Interviewer: The target is a bacterial ATP-binding protein, or possibly one domain of it.

Target sequence: MQQGESLTLEFKSDAKCLPDCDLIAAVVSLANTNGGSLILGVEGSGEVTGLHRKHQSMQGLSAFIANKTTPPVFVEVIGHQLDDCTIAQIIVQKSRQLISTSEDLLQHRRFVVA

Starting binder sequence: SRRESQEFMFRLMIRVAAAHRRGKISEEFKQEALEELEEAERSGKGLSREAYERAARYVDRAAKNQ

Predicted complex (target, then binder):
Amino acid sequence: MQQGESLTLEFKSDAKCLPDCDLIAAVVSLANTNGGSLILGVEGSGEVTGLHRKHQSMQGLSAFIANKTTPPVFVEVIGHQLDDCTIAQIIVQKSRQLISTSEDLLQHRRFVVA
Amino acid sequence: SRRESQEFMFRLMIRVAAAHRRGKISEEFKQEALEELEEAERSGKGLSREAYERAARYVDRAAKNQ
């Protein structure tokens, strides 16, 4: 149990600027399961490609995530310098409450989720 | 230094997870490797460049021997 929570890592490329919906979906998935770290700026292969200029602010990323989740998810975002690139480690703790995207609440229709 | 050691630690964690996602190493190998890295982080030791390079080579070798 305890080991699984600390070992969950999800890579997402940001070379083409990860779409907002994909970023929020990844955070929500982690929050609703076992928590973990979302690593933004690394390819699935492990290649470090870096953050898009839109995502260079760690505080900006955390504020964006809080604004787009219901109830708000407050994550810790740590920037790392690797291979002359900046990447973001977004630390998501498991939530006691079921987290939704704010967009899902507005649309509450296309997916029946138990 | 300390920042550099933390970067090597995270890069190695990323390499291990990437190899597992691609099917190159077993779940058991991944869990053992990550547990060792977490223990090192908890003890405050971090990784030197030499230690990182050795560990990365070990992971890559394991990925080939799958």

How does this binder sit?

Designer: It is a helical minibinder of 66 residues, with no reliably predicted position on the target. Every structure and outcome here is computed, and none comes from an assay. Each trial is compared with the reference, the best design so far.

Interviewer: Rate Phe10Met, in the binder's first helix, where the old contacts are unknown: helps, hurts, or neutral?

Designer: It is predicted to help, and becomes the reference. A pose emerges with Met10 against target His80, Leu82 and Ile87. A flexible chain probably fits these strand residues better than a rigid ring.

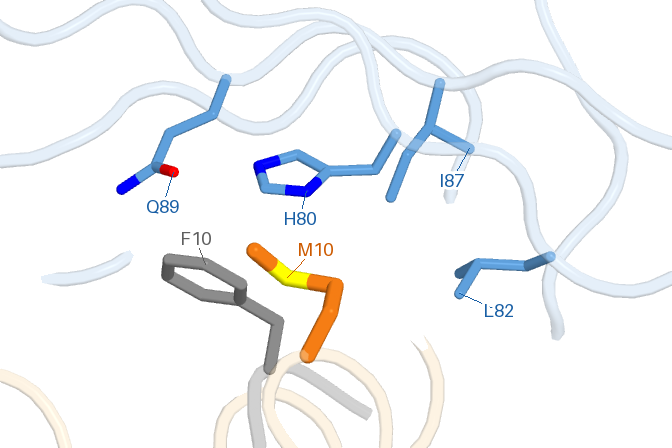
Phe10Met near target His80, Leu82, Ile87 and Gln89, with the old side chain gray, the new one orange and the target's residues blue. Each close-up shows one of several predicted models, with close polar atoms joined by dashes; the discussion ignores those that don't recur across predictions.

Interviewer: Binder Ala17 rests on target Leu9 and Phe11, Arg3 grazes target Gln81, and second-helix Glu35 and Glu38 brush target Leu7. Do Arg3Ile, Ala17Ile, Glu35Asn and Glu38Lys together weaken the interaction?

Designer: Yes, in the prediction, and the pose becomes uncertain. Isoleucine may crowd position 17, but no single mutation can be blamed.

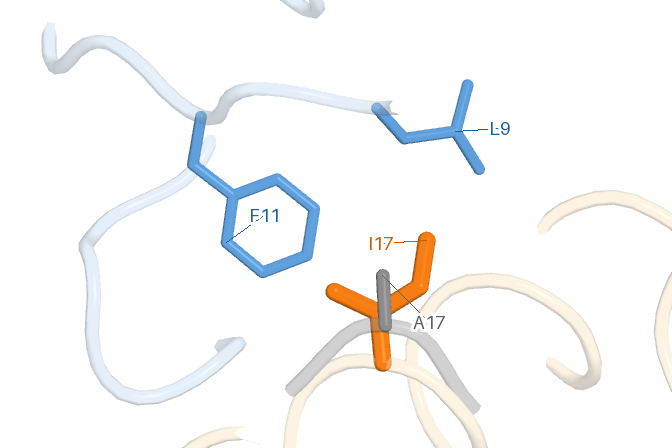
Ala17Ile beside target Leu9 and Phe11.

Interviewer: Binder Gln6, in the first helix, has no stable target contact. Should I expect Gln6Leu to boost binding?

Designer: No, expect a decline. The model no longer places the binder reliably, and the contacts don't explain why.

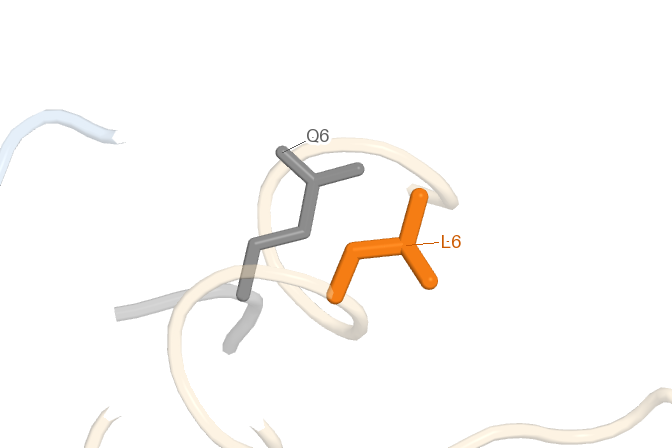
Gln6Leu, with no target residue close enough to draw.

Interviewer: Binder Ala18 lies against target Phe11. Does Ala18Trp retain, exceed, or fall short of the reference's binding?

Designer: It is predicted to fall far short, with no dependable pose. The helix probably lies too close to Phe11 to accommodate tryptophan.

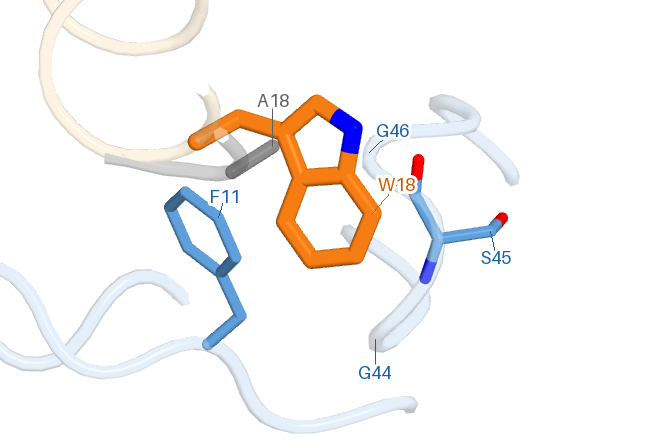
Ala18Trp near target Phe11, Gly44, Ser45 and Gly46.

Interviewer: Binder Ile14 nestles against target Phe11, Val42 and Gly46, while binder Gln31 touches target Leu7. How do you rate Ile14Asn with Gln31Ser?

Designer: They hurt predicted binding badly, leaving the pose unresolved. A polar amide in that greasy patch is a plausible cause, though Ser31 may contribute.

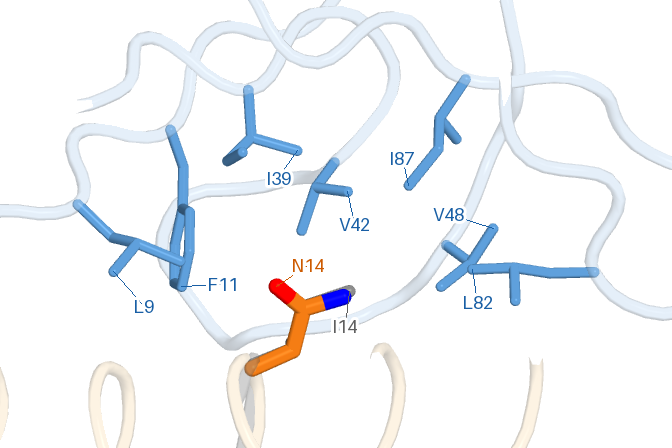
Ile14Asn laid onto the earlier pose, near target Leu9, Phe11, Ile39 and Val42.

Interviewer: Binder Arg21 forms a salt bridge with target Glu10 and touches Gly44. Binder Arg22 hydrogen-bonds to the backbone of target Ser45. Do Arg21Trp and Arg22Tyr weaken the interaction?

Designer: Yes, greatly, by prediction. No clear pose remains. Bulky rings probably cannot replace the arginines' long polar reach toward this loop.

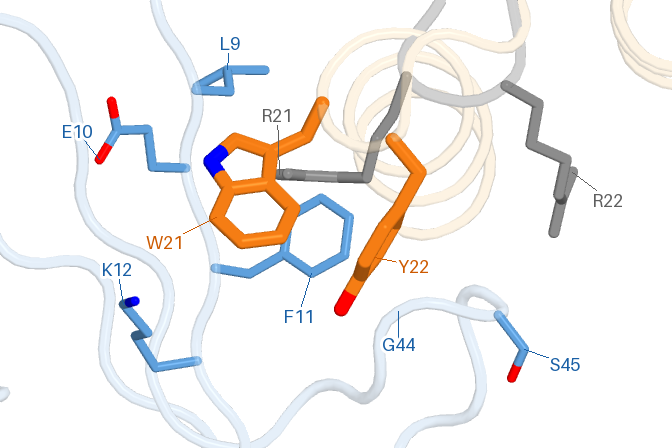
Arg21Trp and Arg22Tyr near target Glu10, Phe11, Gly44 and Ser45.

Interviewer: Take those arginines again, plus binder Lys30 and Glu35, which skim target Leu7. Should I expect a boost from Arg21Met, Arg22Leu, Lys30Thr and Glu35Asp?

Designer: No, expect a decline. Met21 reaches target Phe11, but Leu22 only grazes Ser45, and Thr30 and Asp35 make no lasting contact. Losing the salt bridge and hydrogen bond may outweigh the new packing.

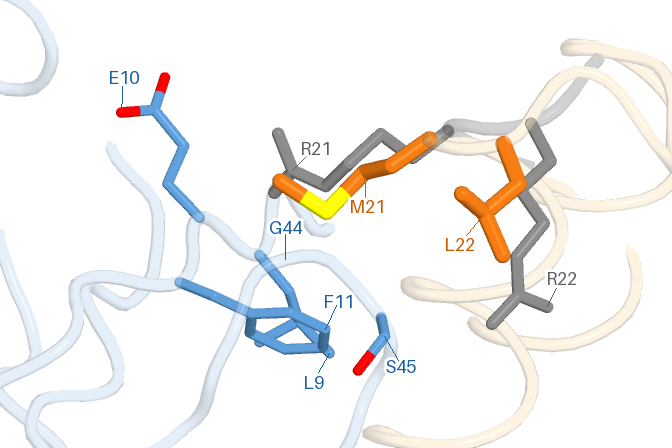
Arg21Met and Arg22Leu near target Glu10, Phe11, Gly44 and Ser45.

Interviewer: How does Arg22Tyr alone, replacing the binder's donor to target Ser45, compare with the reference?

Designer: It falls short in the model, without a settled pose. That suggests the backbone bond matters. The drop is smaller than with Arg21Trp included, so that mutation probably adds its own harm.

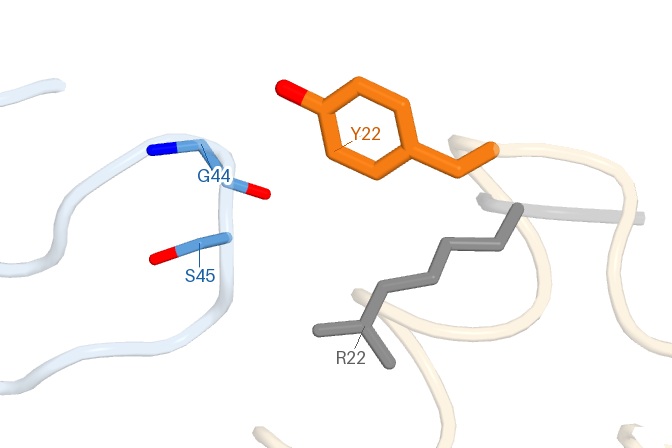
Arg22Tyr beside target Gly44 and Ser45.

Interviewer: Binder Arg3 just reaches target Gln81. Does Arg3Lys help, hurt, or neither?

Designer: It is predicted to be neutral, so the reference stays. Lys3 has no persistent contact, and binder Leu34 slips off target Leu9. The original touch probably contributes little.

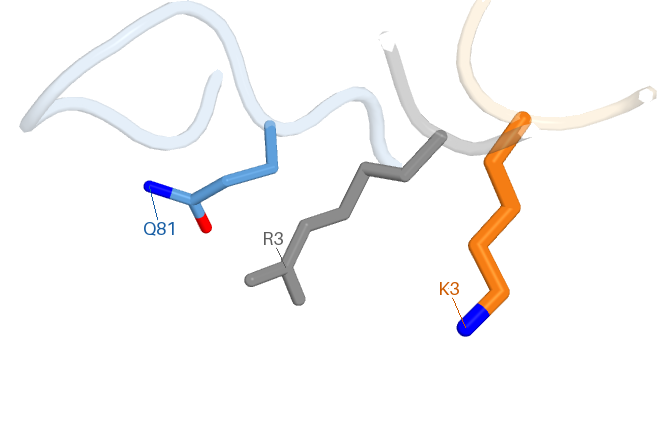
Arg3Lys near target Gln81.

Interviewer: First-helix Glu7 touches target Leu82 and bonds to the backbone of Asp83, close to that residue's negative charge. Second-helix Glu41 has no regular partner. Do Glu7Asp and Glu41Gln weaken the interaction?

Designer: No, the predicted interaction tightens greatly, and this becomes the reference. Asp7 hydrogen-bonds to target His80 and the Gln81 backbone, while Gln41 bonds to target Gln89. Binder Met10 trades target Ile87 for Leu9 and Ile39. The shorter acid seems to escape repulsion and find better partners, though this trial cannot divide the credit.

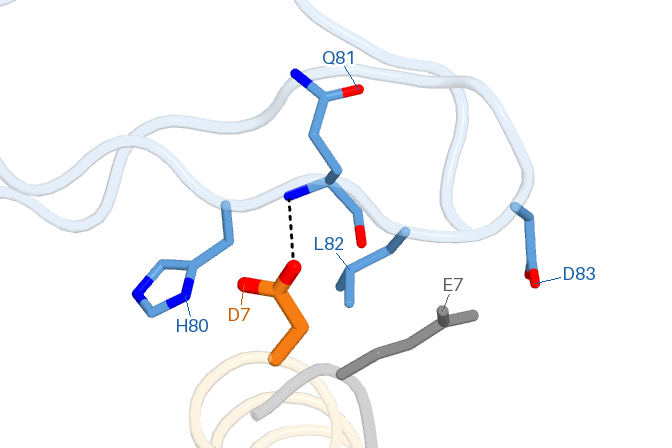
Glu7Asp near target His80, Gln81, Leu82 and Asp83.

Interviewer: In this reference, binder Gln6 grazes target His80, Gln31 bonds to target Ser6 and the Leu7 backbone, Glu35 rests on Leu7, and Glu38 brushes it. Should I expect a boost from Gln6Leu, Gln31Arg, Glu35Ser and Glu38Arg?

Designer: Yes, a boost is predicted, and all four carry forward. Arg38 lies against target Glu5 and Leu7, and both it and binder Arg42 form salt bridges with Glu5. The other three mutated residues touch only lightly. Better charge matching probably offsets Gln31's lost bonds. Gln6Leu hurt alone earlier, so its inclusion doesn't show that it helps.

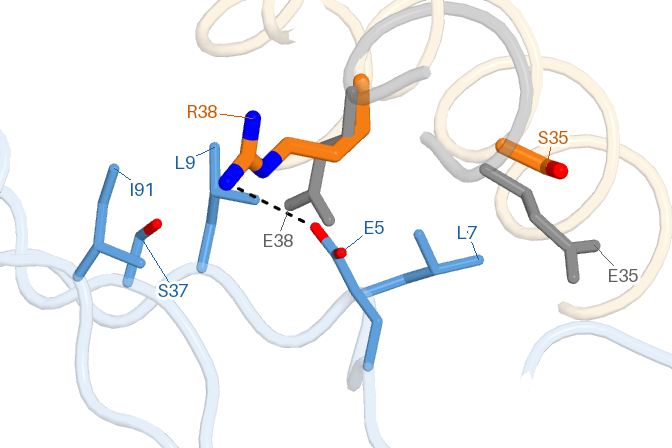
Glu38Arg and Glu35Ser near target Glu5, Leu7 and Leu9.

Interviewer: Binder Ala17 sits on target Leu9 and Phe11, Arg22 bonds to target Ser45, Leu34 covers target Leu7 and Leu9, and Arg42 pairs with target Glu5. Where do Ala17Phe, Arg22Ser, Leu34Tyr and Arg42Gln leave binding?

Designer: Short of the reference, computationally. The pose shifts, with Phe17 against target Phe11, Gly44 and Gly46. Tyr34 keeps both leucines, but Ser22 and Gln42 disengage, and binder Ala18 and Arg21 leave Phe11. The larger ring may displace the helix, and the lost polar links may also cost.

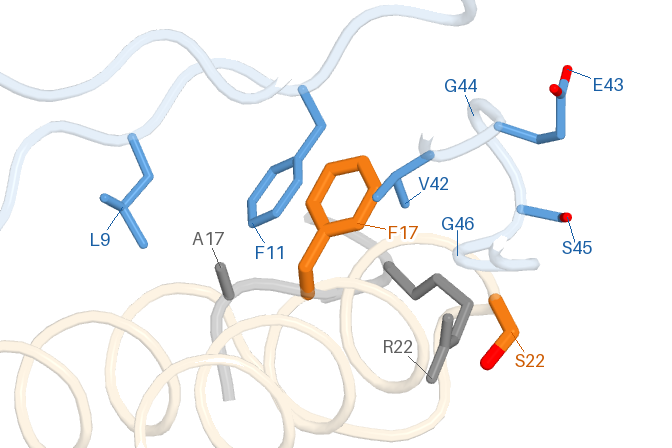
Ala17Phe and Arg22Ser near target Leu9, Phe11, Gly44 and Ser45.

Interviewer: Binder Arg11 forms a salt bridge with target Asp83, while third-helix Ala62 has no steady contact. What is your rating of Arg11Leu with Ala62Val?

Designer: They hurt severely in the prediction. The binder shifts, Leu11 meets target His80, and binder Asp7 loses its hydrogen bonds. Val62 stays off the target. The salt bridge may have held the helix in register.

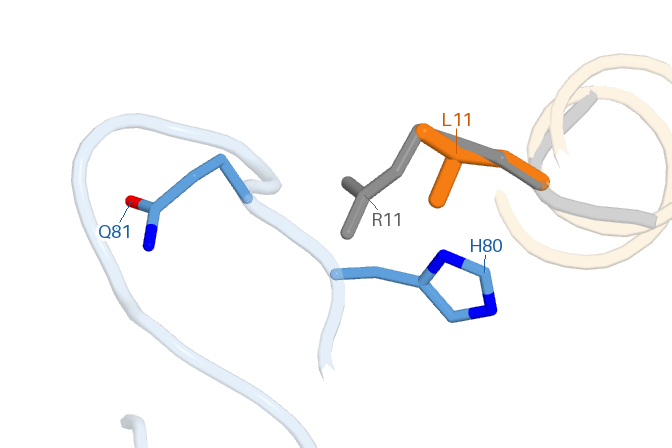
Arg11Leu near target His80 and Gln81, with the old binder laid onto the new pose.

Interviewer: Binder Arg21 now lies on target Phe11 and bonds to the Gly44 backbone. Does Arg21Lys weaken the interaction?

Designer: Yes, the modelled interaction weakens sharply, and the pose is uncertain. Charge alone seems insufficient. Arginine's flat tip can pack and donate hydrogen bonds together, which lysine does less well.

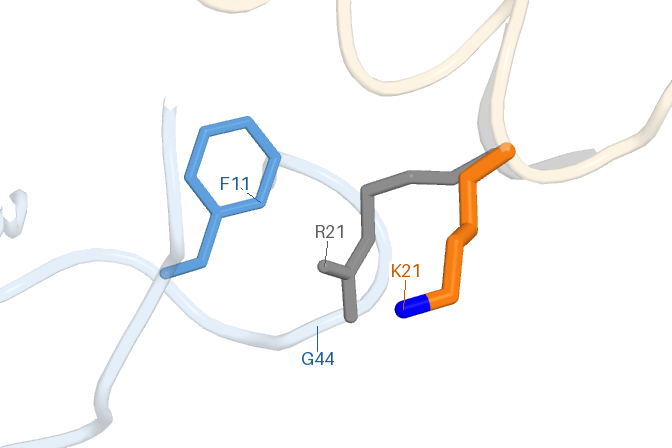
Arg21Lys laid onto the earlier pose, beside target Phe11 and Gly44.

Interviewer: Binder Leu34 contacts target Leu7 and Leu9. Should I expect Leu34Ile to boost binding?

Designer: No, expect essentially no change, and the reference keeps leucine. Ile34 touches both residues while neighboring contacts rearrange, so either hydrophobic shape seems acceptable.

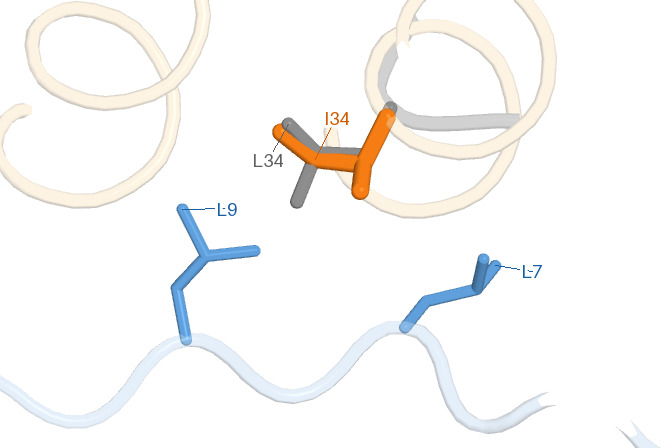
Leu34Ile against target Leu7 and Leu9.

Interviewer: Binder Met10 fits against target Ile39, His80 and Gln89, and Arg42 pairs with target Glu5. Binder Arg3 skims target Gly79 and Gln81, and Arg31 skims target Leu7. Do Arg3Glu, Met10Phe, Arg31Gln and Arg42Lys retain the reference's binding?

Designer: They are predicted to fall far short, with no trustworthy pose. Restoring phenylalanine is a likely cause, given the first trial, but it isn't isolated here.

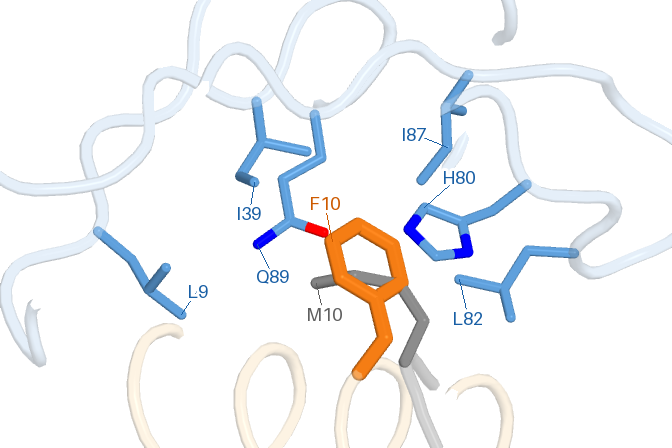
Met10Phe near target Ile39, His80, Leu82 and Gln89.

Interviewer: Rate Leu34Ile, at the contact with target Leu7 and Leu9, combined with Tyr58Glu, whose third-helix tyrosine has no consistent target contact.

Designer: The pair hurts predicted binding greatly. Ile34 keeps only Leu7, and Glu58 stays off the target. Since Leu34Ile alone is neutral, suspicion falls on Tyr58Glu, perhaps through disruption of the binder's own fold.

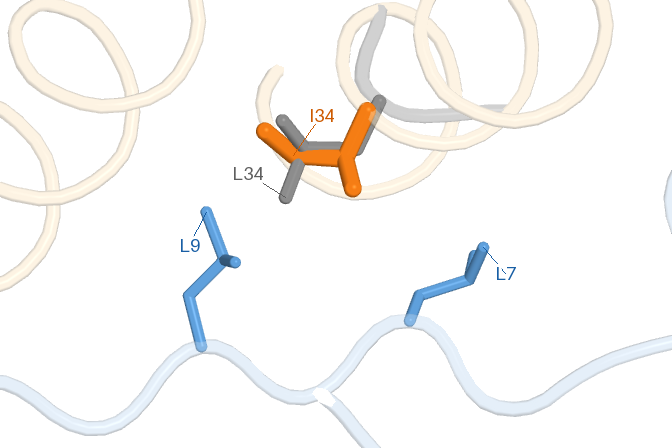
Leu34Ile near target Leu7 and Leu9.

Interviewer: Now pair Leu34Ile, on that same leucine patch, with Arg11Leu, which replaces the partner of target Asp83. Does the interaction weaken?

Designer: Yes, it is predicted to weaken greatly, and the binder has no definite placement. Both variants carrying Arg11Leu fare badly, which points to the lost salt bridge.

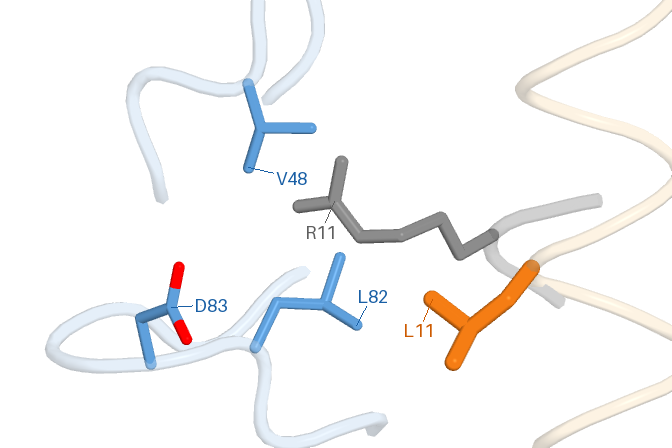
Arg11Leu near target Val48, Leu82 and Asp83.

Interviewer: Binder Asp7 bonds to target His80 and the Gln81 backbone. Should I expect a boost from Asp7Glu?

Designer: No, expect a steep decline. Glu7 returns to target Leu82, near the like charge of Asp83, and both bonds disappear. One extra methylene apparently misplaces the acid. This reversal supports a major role for Glu7Asp in the earlier gain.

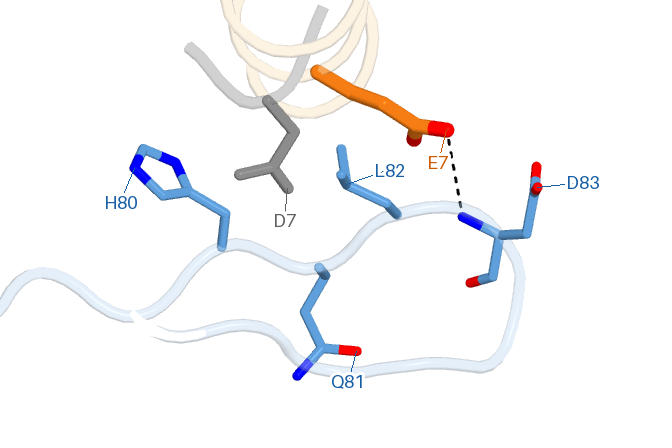
Asp7Glu near target His80, Gln81, Leu82 and Asp83.

Interviewer: Which design comes out best?

Designer: The one from trial 11, carrying Gln6Leu, Glu7Asp, Phe10Met, Gln31Arg, Glu35Ser, Glu38Arg and Glu41Gln. Its predicted binding is far better than the start's, and its interface is confidently modelled.

Final binder sequence: SRRESLDFMMRLMIRVAAAHRRGKISEEFKREALSELREAQRSGKGLSREAYERAARYVDRAAKNQ

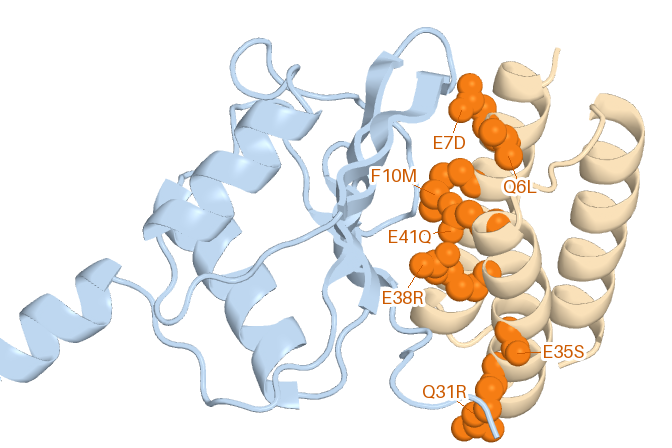
The final complex, with the target pale blue, the binder pale orange and side chains that differ from the start as orange spheres.

Interviewer: What does this target want from a binder?

Designer: The predictions favor a close-fitting, hydrophobic first helix. Flexible Met10 lies against target Ile39, His80 and Gln89, while Met13, Ile14 and the small Ala17 and Ala18 cover the patch around target Leu9 and Phe11.

Polar contacts flank that patch. At one end, the models favor a short acid at binder position 7 for target His80 and Gln81, and Arg11 for target Asp83. At the other, they favor Arg21 and Arg22 for the backbone of target Gly44 and Ser45.

On the second helix, leucine or isoleucine at 34 suits target Leu7 and Leu9. Gln41 meets target Gln89, and Arg38 and Arg42 meet target Glu5, although these three are never tested singly.

The predictions disfavor phenylalanine at binder position 10, glutamate at 7, tryptophan at 18, lysine at 21 and tyrosine at 22. Combined mutations also suggest avoiding leucine at 11, bulk at 17, a polar residue at 14 and glutamate at 58, even though that position lies off the interface.